The target is a DUF465 domain-containing protein from Adhaeribacter.

Target sequence: MDKHAKLKELREHLAAFEEETQENNREVAAICQRMLDGKVYGDEANVISQKNSRLKSLEELKIKKRREIKEVESSLQQPLFKS

Starting nanobody, numbered sequentially along the chain: EVQLVESGGGLVQPGGSLRLSCAASDYTGSAPYMGWYRQAPGKGREFVAAILSNGNTEYADSVKGRFTISRDNSKNTVYLQMNSLRAEDTAVYYCAALISKYNALLYWGQGTQVTVSS

Here is the predicted structure of the unmutated complex.
């Protein structure tokens, strides 16, 4: 795979993880607010726990993806190439 | 760090009663939400009862009229009085607490076993 095409793919994956992180954070905040308002009486603590677990996994995935991106970026800066 | 410690579990005959307690350690505020959940072998963890810092309560339909949740705000302790126990109430019971004013800081206890058997 062309290194520029690989870099685009990696950045798209990272952006998707960032979007999922934001969505999960919004969902957790909404659930917590409903619990504090006394409007919920179900599985909310389980749902929050599952989303928090996914948020931890997403953080690890983003870290790995950022490292992969840096590795490809470094390989594009050959000693004989200057911009 | 906040820790939740459950106690009061045990073995009881059908129709019996148990009282569970959950104390929050290393926390001096009033938790906005405290609740009880339970998990039977091979099943997901299910909601049992919850109480807010303002005293409002909610119960799962399966326990209404038999279980009563209460709290002692001076001790950051929540209780679950379980009456008319049935075999299907057999599970590990977990305490949950929402601690942070900002949300998302939800803590779980390690669980206490309740077994209803003749």
């Amino acid at each position: 795979m062309d290194k520029h095409a690989k870099l685009k793919e990696l950045r798209e994956h990272l952006a998707a993880f960032e979007e999922e992180t934001q969505e999960n954070n919004r969902e957790v905040a909404a659930i917590c607010q409903r619990m504090l308002d006394g409007k919920v009486y179900g599985d909310e603590a389980n749902v929050i726990s599952q989303k928090n677990s996914r948020l931890k996994s997403l953080e690890e995935l983003k870290i790995k993806k950022r490292r992969e991106i840096k590795e490809v970026e470094s390989s594009l800066q050959q000693p004989l190439f200057k911009s | 760090e906040v820790q939740l410690v459950e106690s009061g579990g045990g073995l009881v005959q059908p129709g019996g009663s148990l009282r569970l307690s959950c104390a929050a350690s290393d926390y001096t505020g009033s938790a906005p939400y405290m609740g009880w959940y339970r998990q039977a072998p091979g099943k997901g963890r299910e909601f049992v009862a919850a109480i807010l810092s303002n005293g409002n309560t909610e119960y799962a339909d399966s326990v209404k009229g038999r279980f009563t949740i209460s709290r002692d705000n001076s001790k950051n302790t929540v209780y679950l009085q379980m009456n008319s126990l049935r075999a299907e109430d057999t599970a590990v019971y977990y305490c949950a607490a929402l601690i942070s004013k900002y949300n998302a800081l939800l803590y779980w206890g390690q669980g206490t076993q309740v077994t209803v058997s003749s």

All structures and binding outcomes here are computed predictions, not measurements.

## Step 1: Position 52

Problem: What does L52F do in the binder's CDR2?

Solution: Computed binding goes down sharply. Leu52 only grazes the target's Met35, Leu36 and Gly38, and the variant cannot be placed reliably. A rigid phenyl ring may be too bulky here. The starting design remains the parent sequence.

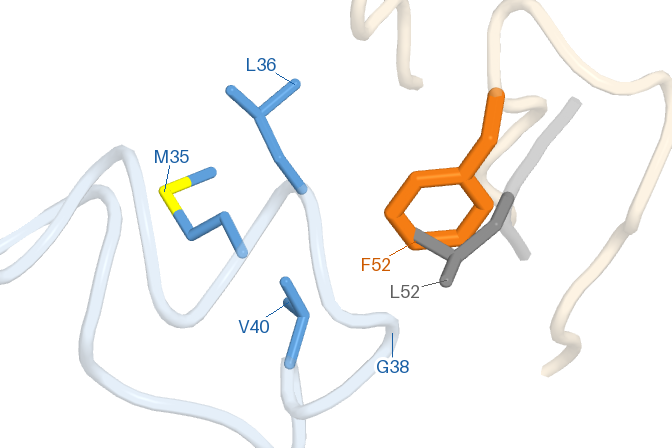
L52F near the target's Met35, Leu36 and Gly38, with the old side chain gray, the new one orange and target residues blue. Throughout, dashed lines are the polar contacts of just the one model drawn; the text goes by what most predictions agree on, which may be fewer bonds.

## Step 2: Positions 52, 103 and 106

Problem: How does L52P+N103P+L106I fare?

Solution: Predicted binding is about the same, so the parent sequence stays. Pro52 touches the target as lightly as leucine does, position 103 still has no stable partner, and Ile106 takes over leucine's packing against the target's Ala45 and Ile48.

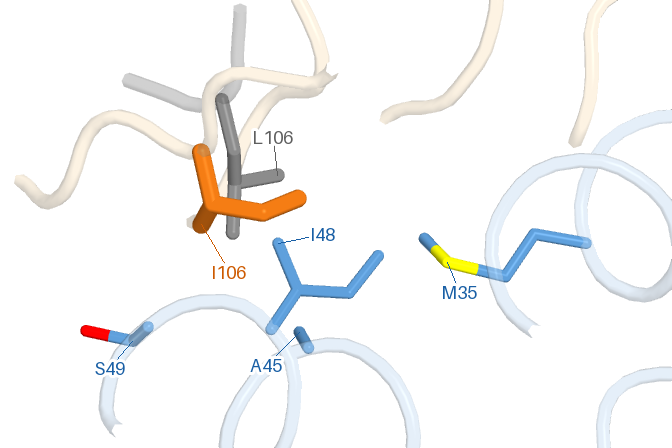
L106I beside the target's Ala45 and Ile48.

## Step 3: Positions 33, 52, 104 and 106

Problem: What about Y33W+L52P+A104P+L106I?

Solution: This variant is predicted to bind more tightly and becomes the parent sequence. Trp33 keeps tyrosine's contact with the target's Met35, and Pro52 stays peripheral. Where Ala104 only brushes the target, Pro104 packs against its Val28 and Cys32. The backbones of Pro104 and Ile106 now hydrogen-bond to the target's Asn52. Proline may steady CDR3 against this helix, although no edit is tested alone.

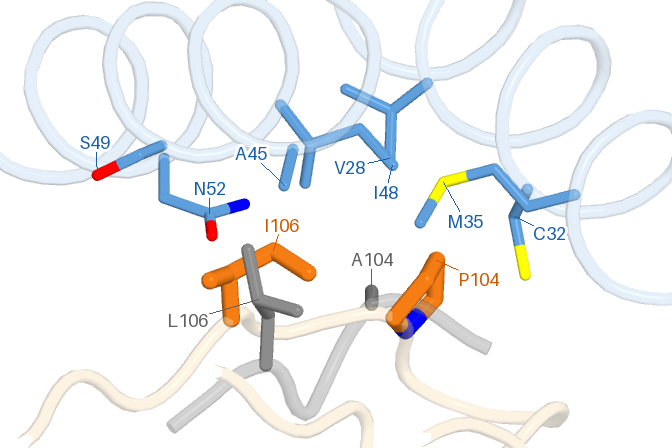
L106I and A104P by the target's Val28, Cys32, Ile48 and Asn52.

## Step 4: Position 105

Problem: What follows from L105T in CDR3?

Solution: Computed binding hardly moves, and the edit is not kept. Leu105 rests on the target's Asn52, which the shorter threonine only skims, while the binder's Pro52 settles against the target's Leu36. Leucine's contact apparently contributes little.

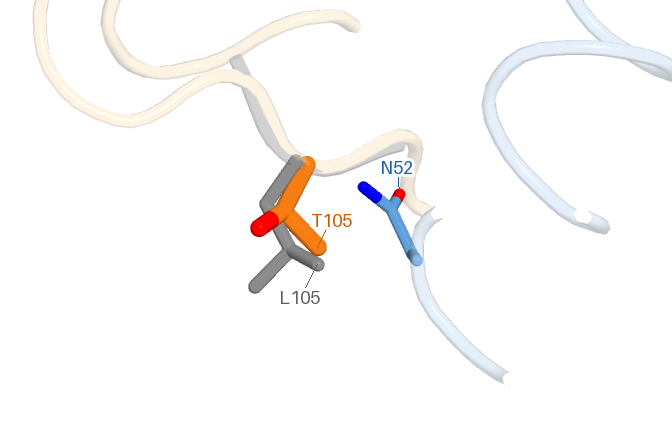
L105T next to the target's Asn52.

## Step 5: Positions 32, 58, 104 and 106

Problem: How does P32M+E58T+P104N+I106N compare with the parent sequence?

Solution: It is predicted to bind far more weakly and is dropped. No dependable pose emerges. The edits replace Pro32, which lies on the target's Leu36, and put polar asparagines where Pro104 and Ile106 cover its Val28, Cys32, Ala45 and Ile48. Lost nonpolar packing is a plausible cause; Glu58 has no steady contact to lose.

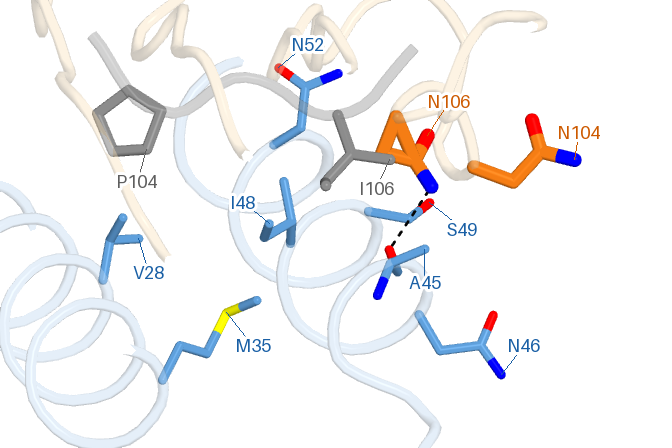
I106N and P104N near the target's Val28, Ala45, Ile48 and Asn52.

## Step 6: Positions 98 and 105

Problem: Which way does L98T+L105I move the prediction?

Solution: Computed binding goes down, and the parent sequence stands. Leu98 packs against the target's Met35, whereas threonine hardly reaches Met35 or Leu36. Ile105 loosens the contact with the target's Asn52, and Ile106 loses its hydrogen bond there. Since position 105 tolerates threonine in step 4, L98T is the likelier cause.

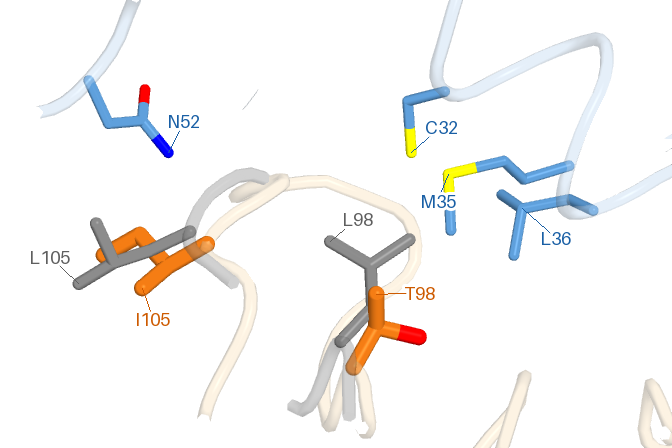
L98T and L105I with the target's Met35, Leu36 and Asn52.

## Step 7: Positions 32, 52 and 105

Problem: What happens with P32M+P52Y+L105G?

Solution: Predicted binding falls steeply, with no trustworthy pose, and the edits are discarded. Pro32 no longer sits on the target's Leu36, and glycine removes the side chain lying on its Asn52. Tyr52 may crowd the site, as suspected for phenylalanine, but the effects cannot be separated.

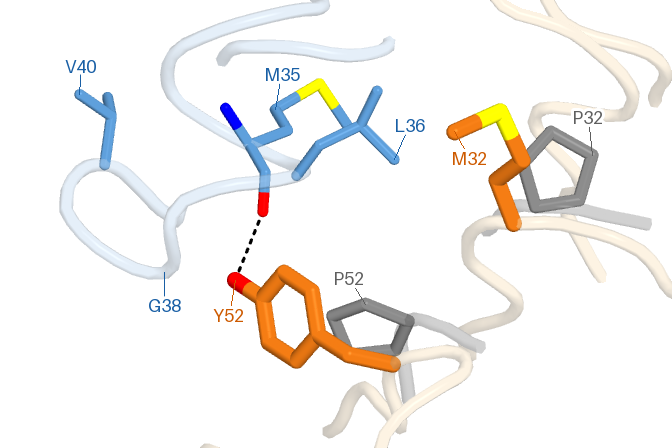
P52Y and P32M near the target's Met35, Leu36 and Gly38.

## Step 8: Position 58

Problem: What is the effect of E58G in CDR2?

Solution: Computed binding goes up, giving a new parent sequence. Glu58 has no steady partner, and glycine only brushes the target's Tyr41. The gains lie nearby: the binder's Ala50 packs against Tyr41, and its Asn54 and Asn56 hydrogen-bond to the backbone of the target's Asp37. Removing a long, charged side chain probably lets CDR2 settle closer.

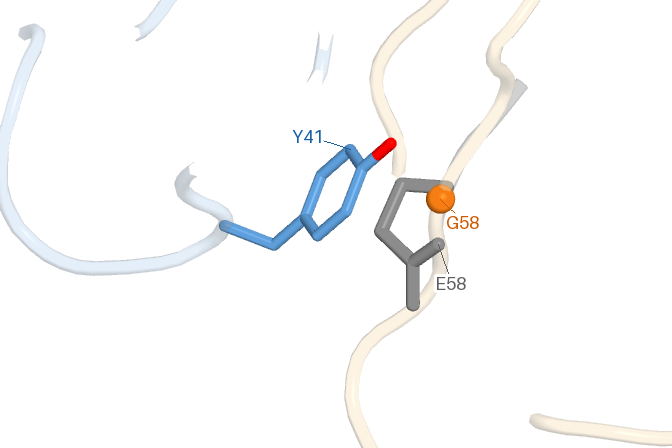
E58G beside the target's Tyr41.

## Step 9: Positions 100 and 105

Problem: How does S100L+L105Y change things?

Solution: The design is predicted to bind more tightly, and both edits carry forward. Unlike serine, Leu100 reaches the target's Cys32 and Leu36, if lightly, while Tyr105 keeps the packing on its Asn52. The binder's Trp33 adds the target's Ala45, and Leu98 moves from Met35 to Leu36. The pair may fill out the nonpolar interface.

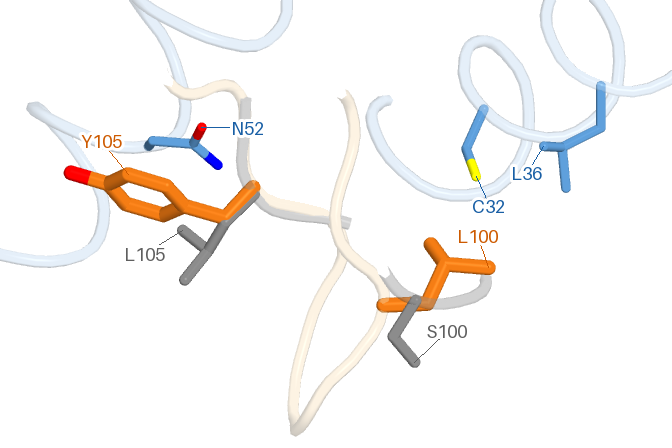
L105Y and S100L with the target's Cys32, Leu36 and Asn52.

## Step 10: Positions 102, 103 and 105

Problem: Where does Y102D+N103P+Y105W lead?

Solution: Computed binding goes up, and this becomes the parent sequence. Position 102 has no lasting contact before or after. Pro103, unlike asparagine, packs against the target's Asn25 and Leu55, and Trp105 extends from its Asn52 to Leu55 and Lys56. The binder's Leu98 also gains the target's Cys32. Pro103 finds no partner in step 2, so it may need its new neighbours.

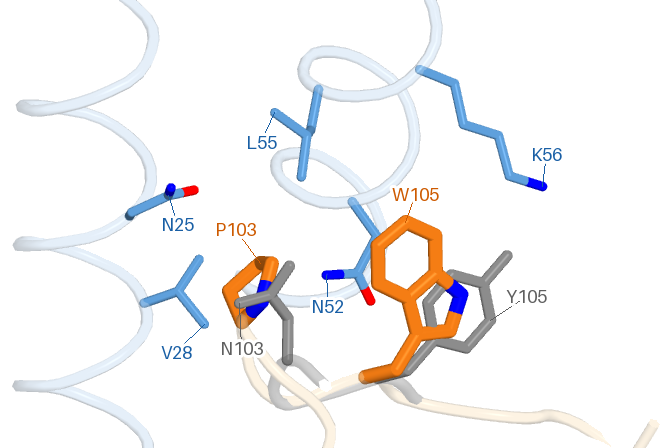
Y105W and N103P by the target's Asn25, Asn52, Leu55 and Lys56.

## Step 11: Positions 52, 103, 104 and 106

Problem: What comes of P52S+P103G+P104A+I106F?

Solution: The variant is predicted to bind much more weakly and is set aside. The pose shifts. Ser52 and Gly103 make only faint contact, Ala104 trades the target's Cys32 and Asn52 for Asn25, and Phe106 leaves its Ala45 and Ser49 for Cys32. Framework Tyr37 loses its hydrogen bond to the target's Gly42. Removing prolines may loosen the loops while the larger ring displaces them.

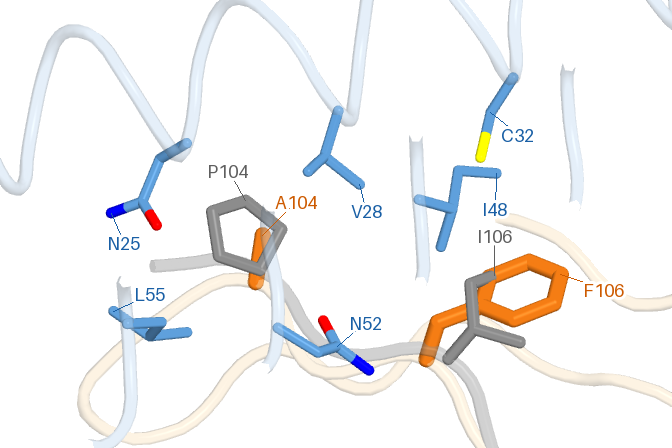
P104A and I106F near the target's Asn25, Val28, Cys32 and Ile48, with the old binder laid onto the new pose.

## Step 12: Positions 58, 103, 105 and 106

Problem: What does G58M+P103R+W105R+I106L do?

Solution: Computed binding goes down a long way, leaving the parent sequence in place. The pose is too uncertain to read. Arginines replace the rings covering the target's Leu55 and may be repelled by its Lys56, while Met58 restores bulk near its Tyr41. Leu106, present in the starting design, is less suspect.

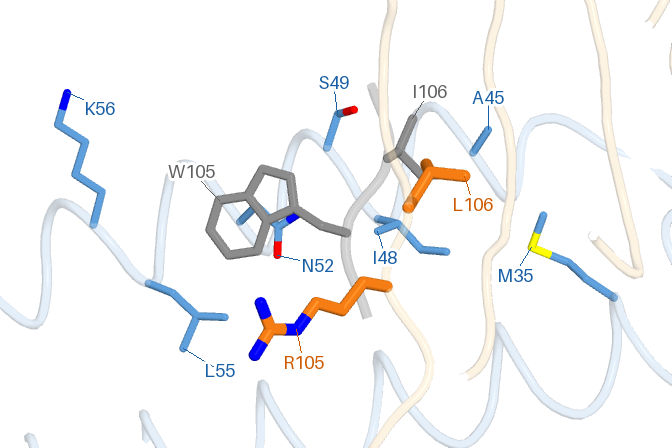
I106L and W105R near the target's Ile48, Asn52, Leu55 and Lys56.

## Step 13: Positions 52 and 105

Problem: How does the binder respond to P52S+W105Y?

Solution: It is predicted to bind more weakly, so neither edit is kept. Tyr105 gains a hydrogen bond to the target's Lys56 but gives up Leu55. Ser52 loses proline's packing on the target's Leu36, and the binder's Asn54 and Asn56 lose their hydrogen bonds. The new bond apparently cannot offset these losses.

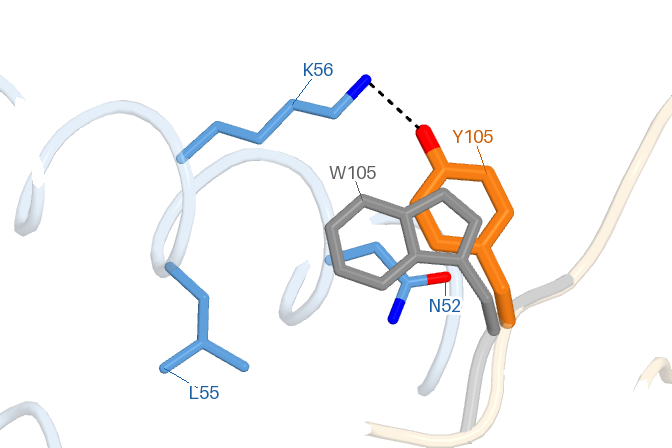
W105Y with the target's Asn52, Leu55 and Lys56.

## Step 14: Positions 56, 98 and 100

Problem: What is the result of N56F+L98E+L100I?

Solution: Computed binding drops heavily, no reliable pose is found, and the edits go no further. Glu98 puts a charge where leucine meets the target's Cys32 and Leu36, which is probably costly. Phe56 also lacks asparagine's hydrogen-bonding side chain, while Ile100 alters only a light contact.

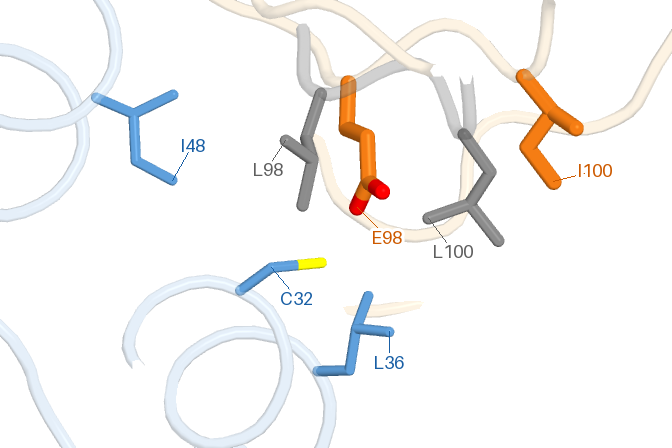
L98E and L100I near the target's Cys32 and Leu36, with the variant laid onto the earlier design's pose.

## Step 15: Position 33

Problem: What does W33H do in CDR1?

Solution: Computed binding goes down, so tryptophan stays. Trp33 spans the target's Met35 and Ala45, but histidine holds only Met35. Although Leu100 packs closer to the target's Leu36, the binder's Asn56, Pro103 and Trp108 each lose contact elsewhere. The larger, less polar ring seems to help seat the whole binder.

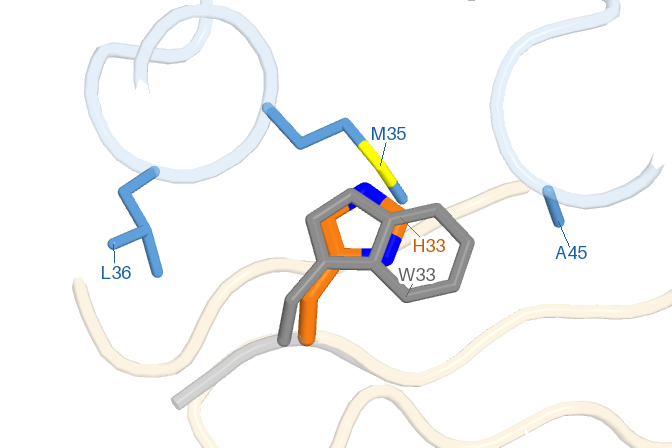
W33H by the target's Met35, Leu36 and Ala45.

## Step 16: Positions 56 and 57

Problem: How does N56Y+T57I fare in CDR2?

Solution: Predicted binding is essentially unchanged, as is the parent sequence. Tyr56 keeps a backbone hydrogen bond to the target's Tyr41 but loses the bond to Asp37. Ile57 gives up threonine's faint touch on Tyr41, and the binder's Asn54 lets go of the target's Leu36. These lost bonds appear dispensable.

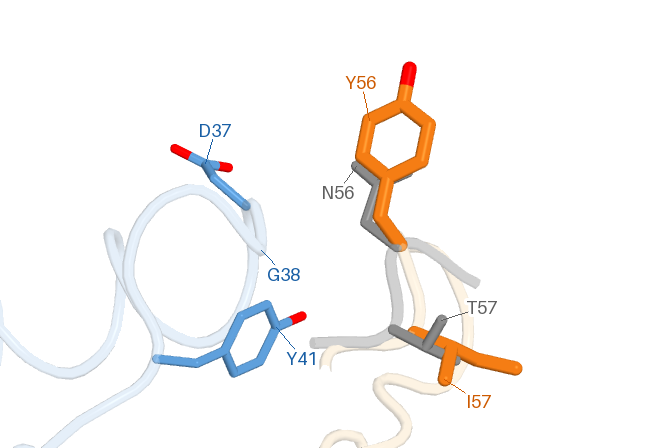
N56Y and T57I near the target's Asp37, Gly38 and Tyr41.

## Step 17: Positions 57, 98, 103 and 105

Problem: What follows from T57Y+L98M+P103L+W105H?

Solution: This design is predicted to bind more weakly and is not adopted. Tyr57 remains marginal, and Met98 adds the target's Met35 to leucine's contacts. However, Leu103 and His105 both lose the target's Leu55, and His105 also loses Lys56. Uncovering that patch may outweigh methionine's gain.

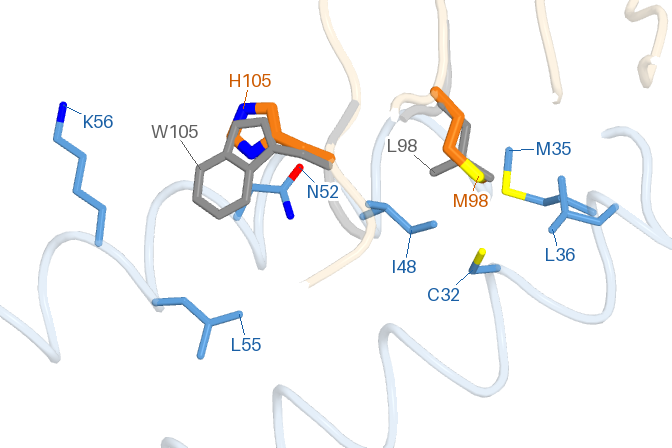
L98M and W105H with the target's Cys32, Met35, Asn52 and Leu55.

## Step 18: Positions 32, 33, 105 and 106

Problem: What happens with P32Y+W33Y+W105T+I106F?

Solution: Computed binding goes down greatly, without a credible pose, and the parent sequence is retained. Smaller side chains replace both tryptophans, while aromatic rings replace Pro32 on the target's Leu36 and Ile106 on its Ala45, Ile48 and Ser49. Lost coverage and crowding may both contribute.

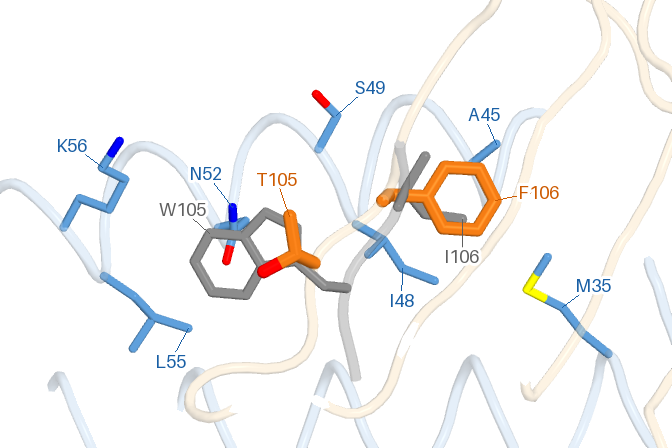
I106F and W105T near the target's Ala45, Ile48, Asn52 and Leu55.

## What the target wants

The best design, from step 10, is predicted to bind far more tightly than the start, with a confidently modelled interface. It carries Y33W+L52P+E58G+S100L+Y102D+N103P+A104P+L105W+L106I.

Final sequence: EVQLVESGGGLVQPGGSLRLSCAASDYTGSAPWMGWYRQAPGKGREFVAAIPSNGNTGYADSVKGRFTISRDNSKNTVYLQMNSLRAEDTAVYYCAALILKDPPWIYWGQGTQVTVSS

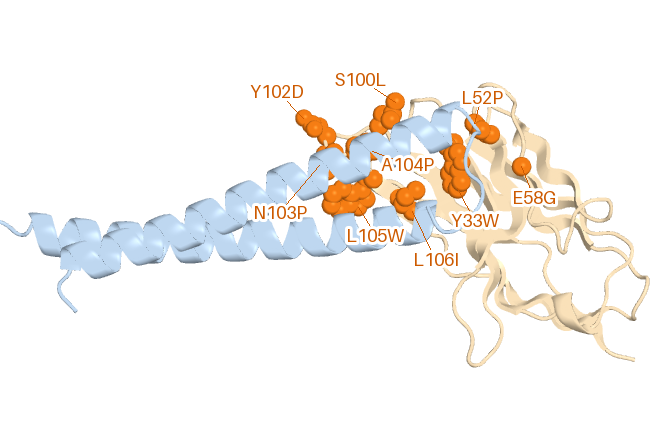
The final complex, with the target pale blue, the binder pale orange and side chains that differ from the start as orange spheres.

The predictions favor close nonpolar packing along the target's helices. Around its Cys32, Met35 and Leu36, that means compact prolines at binder positions 32 and 52, tryptophan at 33 and leucine at 98. In CDR3, they favor Pro103 and Trp105 over the target's Leu55, Pro104 on Val28 and Cys32, and aliphatic Ile106 on Ala45 and Ile48, with the loop's backbone hydrogen-bonded to the target's Asn52. Glycine suits binder position 58, beside the target's Tyr41. Framework Tyr37, Arg45, Phe47 and Trp108, never edited, hold the target between Tyr41 and Ser49.

The predictions disfavor phenylalanine at binder position 52 and histidine at 33. On less certain evidence from combined edits, they also argue against polar or charged residues at 98, 104 and 106, an aromatic ring at 106, arginines near the target's Lys56, and replacing the interface prolines.